Scientist: How does an antibody grip a surface that mixes exposed hydrocarbon with charges of both signs? That is the problem on this patch of helices and loops in the response regulator receiver domain protein (CheY) from Rhodospirillum rubrum.

The target is: MFPSIPRPPSKPPAVLVVEDDPIIGLDLCETFTDLGYVSIHNATSASQALSILETQPIALAVLDYVLERGATSLPVADTLLVRSIPYLFITGVSDYDGFGKGIPFRHATAPRIEKPFVPTTLKATLLLLLRGRPHLLPAAGTTLE

The starting Fv is: VH: EVKLEESGGGLVQPGGSMKLSCAASGFTFALAIVDWVRQSPEKGLEWVAEILKYPPSYAIHYAESVKGRFTVSRDDSKSSVYLQMNSLRAEDTGIYYCSGGIAKYWGQGTLVTVSA VL: QVVLTQSPGIMSASPGEKVTITCSASSSLVEMYWFQQKPGTSPKLWIYSVDFLQSGVPARFRGSGSGTSYSLTISRMEAEDAATYYCQQGFTLPYTFGGGTKLEIK

Colleague: All structures and outcomes here are computed, not measured. Numbering runs sequentially along each chain, without an antibody scheme. Binder residues are marked heavy or light; the others are the target's.

Scientist: True or false: heavy I33T and the starting design are predicted to bind about equally.

Colleague: False; the mutant is predicted to bind worse. Heavy I33, in CDR-H1, rests against target L81 and R106. Threonine is smaller and polar, probably a poorer cover for the leucine, and the mutant cannot be placed reliably on the target.

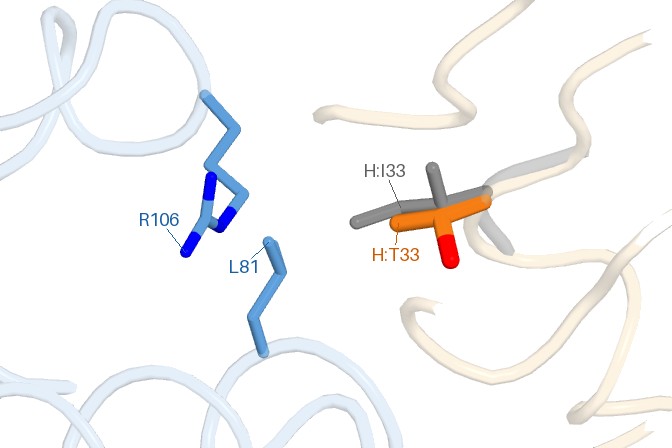
Heavy I33T near L81 and R106, with the old side chain gray, the new one orange and target residues blue. Each close-up shows one of several predicted models, with close polar atoms joined by dashes; the text counts only contacts that most of the models share.

Scientist: Is light F91N expected to keep, gain or lose binding?

Colleague: It is expected to gain a great deal. The CDR-L3 phenylalanine lies against target G102 and P104, which asparagine only grazes, while heavy A32 picks up V82. Perhaps a small polar residue beside this loop lets the antibody settle better. This becomes the best design so far.

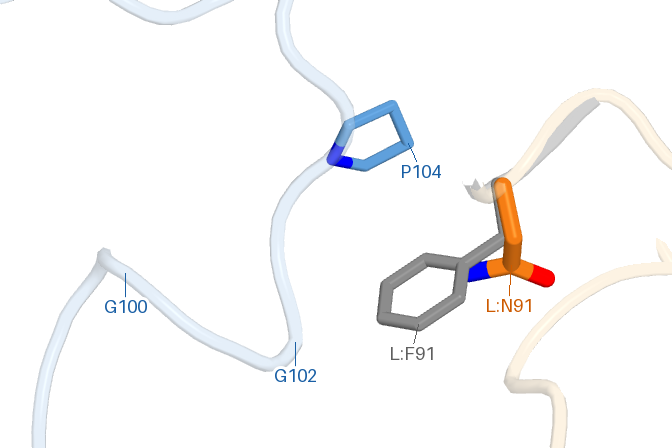
Light F91N with target G100, G102 and P104.

Scientist: I need something at least as good as that. Does heavy F29L with light Y33L clear the bar?

Colleague: No, it is predicted to fall far short. Heavy F29 in CDR-H1 leans on target R83, and light Y33 in CDR-L1 hydrogen-bonds to D78. Leucine offers neither a flat ring nor a hydroxyl. No dependable binding arrangement emerges, and either change could be responsible.

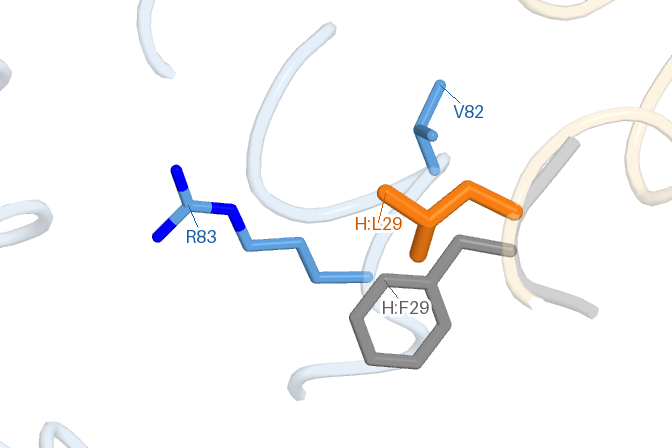
Heavy F29L with target V82 and R83.

Scientist: Would light V30Y with light S49F be a step backward?

Colleague: Yes, predicted binding worsens sharply. Light V30 skims target Y65, L74 and G102, and light S49 in CDR-L2 sits against P75. Large rings may crowd these spots, though the mutant's position is too uncertain to tell.

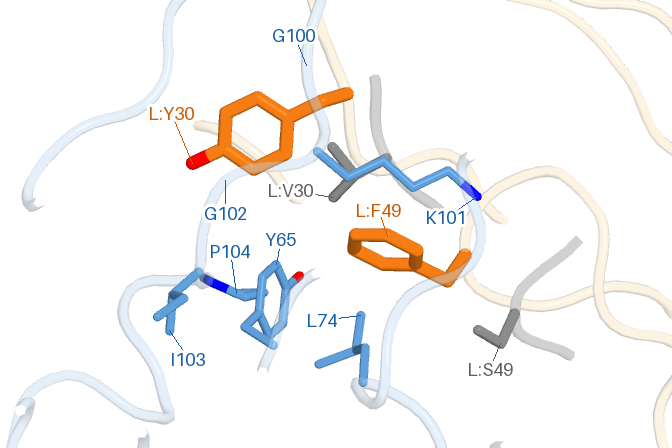
Light V30Y and S49F with target Y65, L74 and G100 through P104.

Scientist: Is light S28H with light Y95F worth it?

Colleague: Probably not; binding is predicted to fall steeply. Light S28 has no lasting target contact, and light Y95 in CDR-L3 only brushes R106. The mutant has no trustworthy placement, and such faint contacts do not explain why.

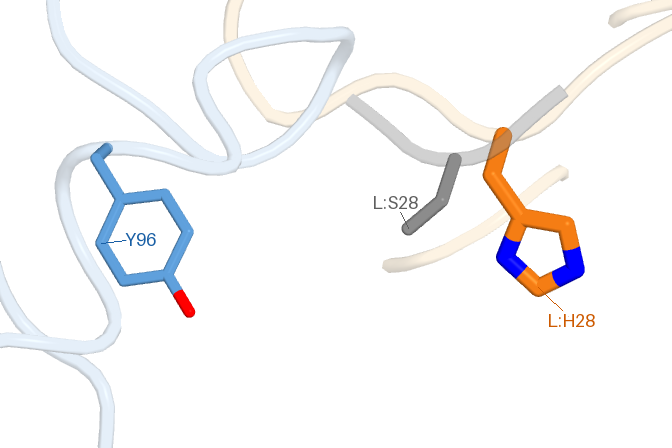
Light S28H with target Y96.

Scientist: True or false: combining heavy Y54I, light S28D and light L29Q leaves predicted binding about equal.

Colleague: False; it is predicted to be worse. Heavy Y54 in CDR-H2 spans target F105, A108 and T109, whereas isoleucine reaches only T109. The light positions, previously out of steady contact, now meet the target: light D28 grazes K101 and light Q29 lies against F99. But light E31 loses its salt bridge to R106, along with its proximity to D78. The lost ring and bridge plausibly outweigh the additions.

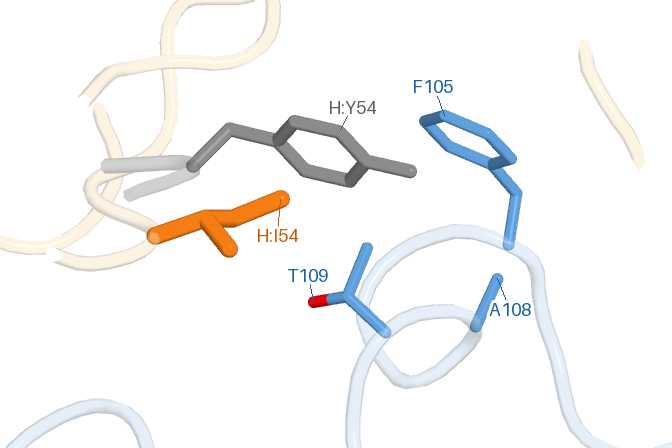
Heavy Y54I with target F105, A108 and T109.

Scientist: Should heavy K53Q with light N91L keep, gain or lose binding?

Colleague: It is expected to lose heavily. Heavy Q53 gives up the lysine's faint contact with target S84, light L91 presses against P104, and heavy F29 leaves R83. Like the original phenylalanine, leucine puts a greasy group against the proline in a poorer design. That suggests a polar preference there, although the heavy change could contribute.

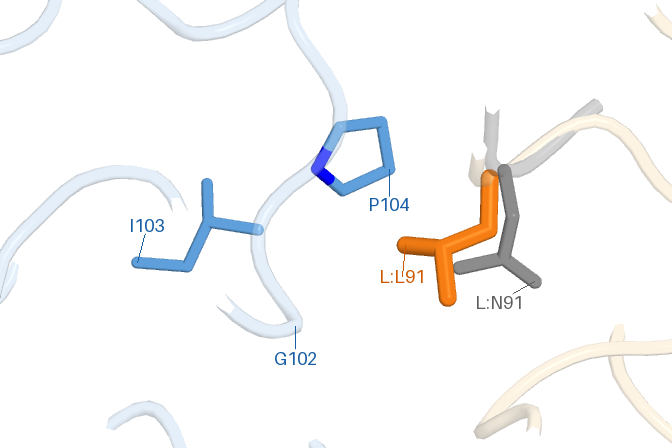
Light N91L with target G102, I103 and P104.

Scientist: Does light E31I at least match the best design so far?

Colleague: No, the prediction puts it far below. This CDR-L1 glutamate touches target L74 and forms a salt bridge with R106, despite sitting near the negative D78. Isoleucine removes both repulsion and attraction, and no convincing complex results. The bridge seems to be worth the nearby like charge.

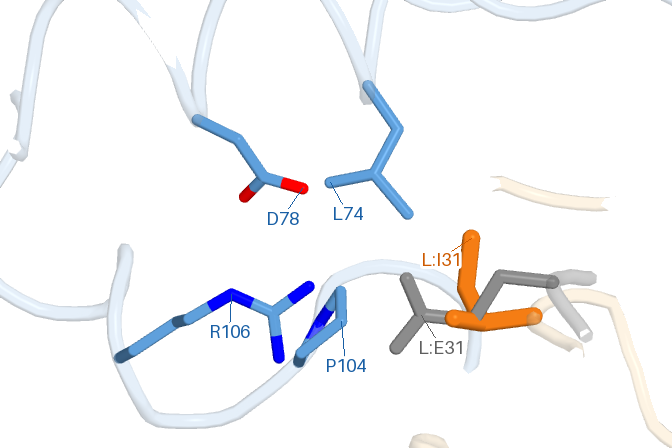
Light E31I, overlaid on the earlier design's pose, with target L74, D78, P104 and R106.

Scientist: Would light E31P with light Y33M set us back?

Colleague: Yes, badly, by prediction. Proline cannot pair with target R106 and restricts the backbone, while methionine lacks the hydroxyl that bonds to D78. The placement is again unreliable, which fits a need for the glutamate without isolating it.

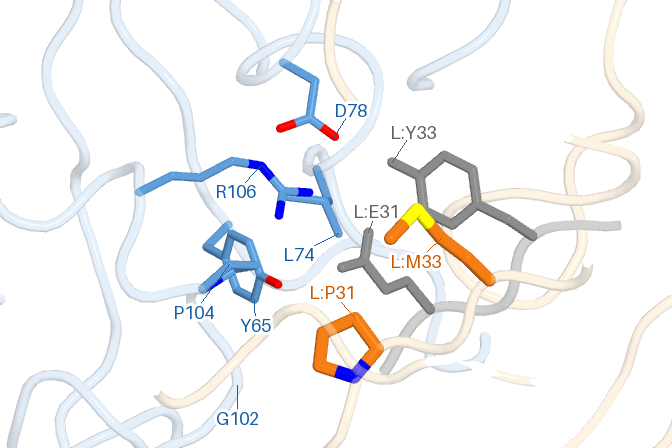
Light E31P and Y33M with target Y65, L74, D78, G102, P104 and R106.

Scientist: How about heavy I102L, light Y33V and light F52A together?

Colleague: Probably not worthwhile; binding is predicted to fall. In CDR-H3, leucine keeps the isoleucine's contacts with target D78 and V82. However, light V33 loses the bond to D78, and light A52 abandons the ring's seat on A46, S47, L50 and P75. The antibody shifts, with other light residues leaving L74 and P75 as CDR-H2 gains L81, R131 and R133. The smaller light side chains may leave that side unanchored.

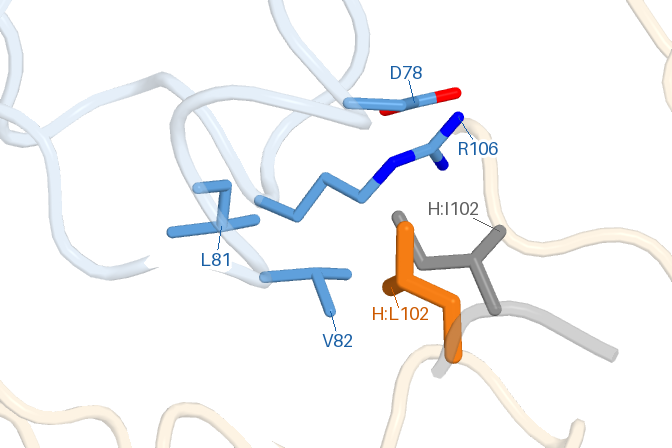
Heavy I102L with target D78, L81, V82 and R106.

Scientist: True or false: heavy A32N with heavy P55G is predicted to bind about as well as the best design so far.

Colleague: False; it is predicted to bind better. Heavy A32 in CDR-H1 simply rests on target V82, whereas asparagine hydrogen-bonds to the V82 backbone and to S84. Heavy G55 gives up the proline's slight contact with T109, and neighbouring heavy Y54 gains a bond to the R106 backbone, perhaps because the loop is freer. Either change may help, and both are carried forward.

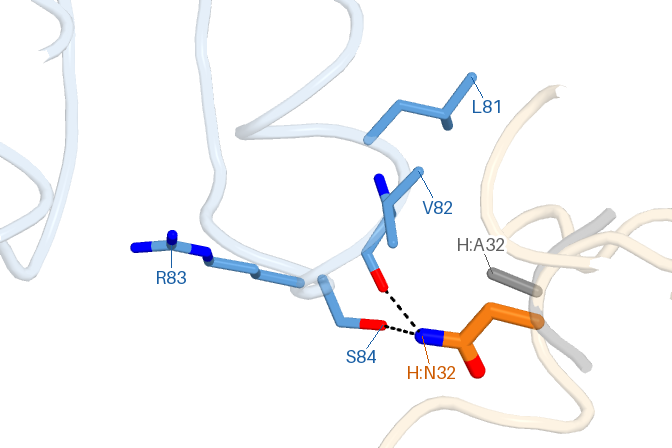
Heavy A32N with target L81, V82, R83 and S84.

Scientist: Is a mutant with heavy I102T, light Y33R and light Y48N expected to keep, gain or lose binding?

Colleague: It is likely to lose binding. Heavy T102 retains target D78 but lets go of V82. Arginine might seem a natural partner for D78, yet light R33 loses the tyrosine's bond to it and sits near the positive R106. At framework position light 48, faint contacts with L50 and P75 become faint ones with P75 and D78. Repulsion and reduced hydrophobic cover are plausible causes.

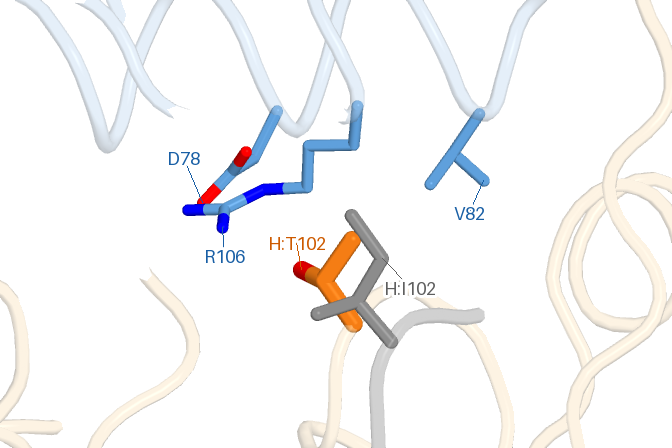
Heavy I102T with target D78, V82 and R106.

Scientist: Does heavy F29Y with heavy I102L and light G90T meet the standard of the best design so far?

Colleague: Yes, and it is predicted to surpass it. Heavy Y29 keeps the ring against target R83, adds a hydrogen bond to it and reaches V82. Heavy L102 touches R106 as well as D78 and V82. Light T90 in CDR-L3 preserves the glycine's backbone bond to R106 and adds a side-chain bond. Light Y33 loses its bond to D78, so that bond appears dispensable here. The changes share the credit, and all are kept.

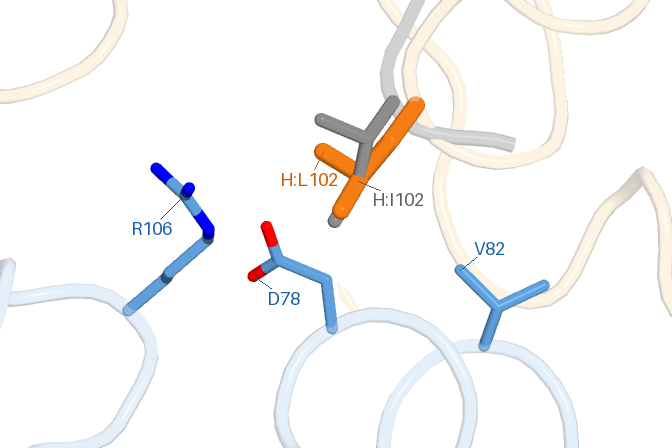
Heavy I102L with target D78, V82 and R106.

Scientist: Would light F52W be a step backward?

Colleague: No, the prediction is more like standing still. Tryptophan covers the same target A46, S47, L50 and P75. Light N91 gains a backbone-to-backbone bond with F105 and light L93 also meets that residue, while light S49 leaves P75. Either ring seems to serve, and phenylalanine stays.

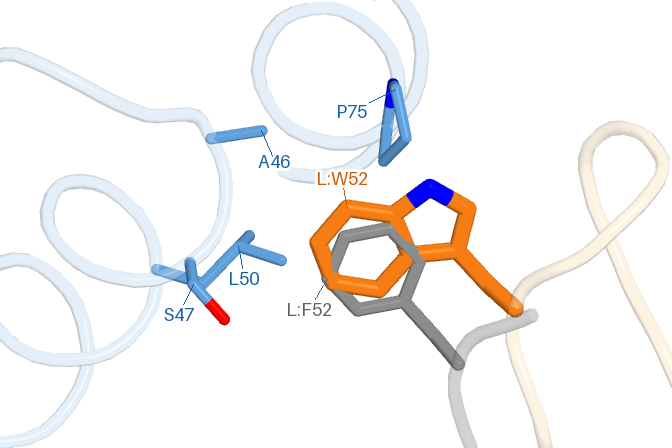
Light F52W with target A46, S47, L50 and P75.

Scientist: Is heavy L52Y with heavy L102F worth making?

Colleague: Probably not; predicted binding drops. Heavy Y52 in CDR-H2 lies against target R106, where leucine only skimmed L81 and R106. But heavy F102 keeps D78 and R106 while losing V82, and heavy Y54 loses L81 and its bond to the R106 backbone. Light E31 also moves away from D78. Extra rings around the arginine may displace better contacts, so neither change is kept.

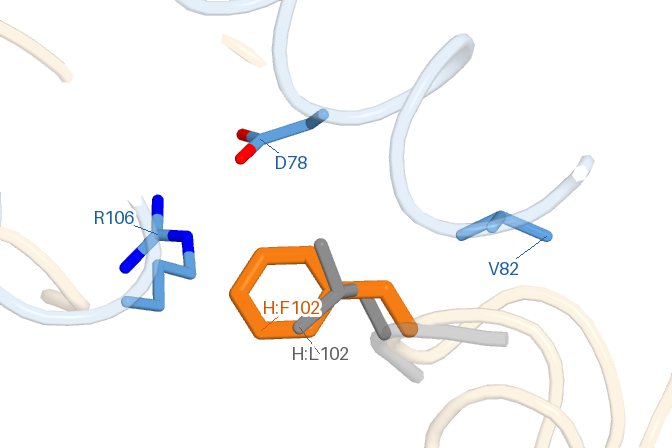
Heavy L102F with target D78, V82 and R106.

Scientist: Which design comes out best overall?

Colleague: The one carrying heavy F29Y, A32N, P55G and I102L with light G90T and F91N. It is predicted to bind far better than the start, with a confidently modelled interface.

Its sequence is: VH: EVKLEESGGGLVQPGGSMKLSCAASGFTYALNIVDWVRQSPEKGLEWVAEILKYGPSYAIHYAESVKGRFTVSRDDSKSSVYLQMNSLRAEDTGIYYCSGGLAKYWGQGTLVTVSA VL: QVVLTQSPGIMSASPGEKVTITCSASSSLVEMYWFQQKPGTSPKLWIYSVDFLQSGVPARFRGSGSGTSYSLTISRMEAEDAATYYCQQTNTLPYTFGGGTKLEIK

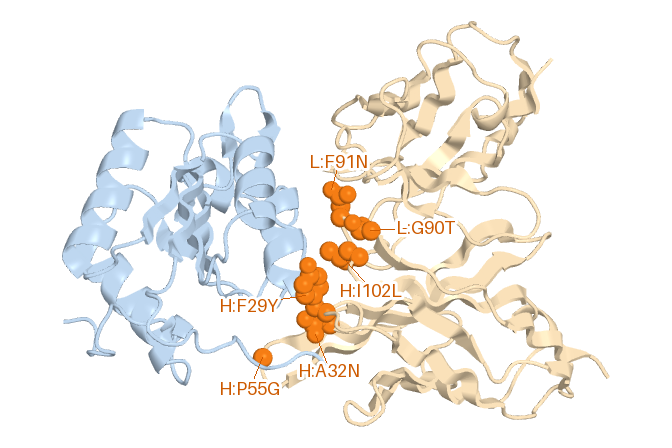
The whole final complex, with the target pale blue, the binder pale orange and side chains that differ from the start as orange spheres.

Scientist: What does this target want from a binder?

Colleague: The predictions favor surrounding target R106 with an acid at light 31, a small hydroxyl side chain at light 90 and tyrosine at heavy 54. Around L81 and V82, they favor branched hydrocarbon at heavy 33 and 102, with heavy Y29 and N32 hydrogen-bonding to the stretch from V82 to S84. An aromatic ring at light 52 suits the patch around L50 and P75, and a small polar residue at light 91 suits the loop at P104.

They argue against removing the acid at light 31, putting threonine at heavy 33 or keeping phenylalanine at light 91. Less certainly, since those changes come in combinations, they disfavor positive charge at light 33, large rings at light 30 and 49, and added aromatic bulk at heavy 52 and 102.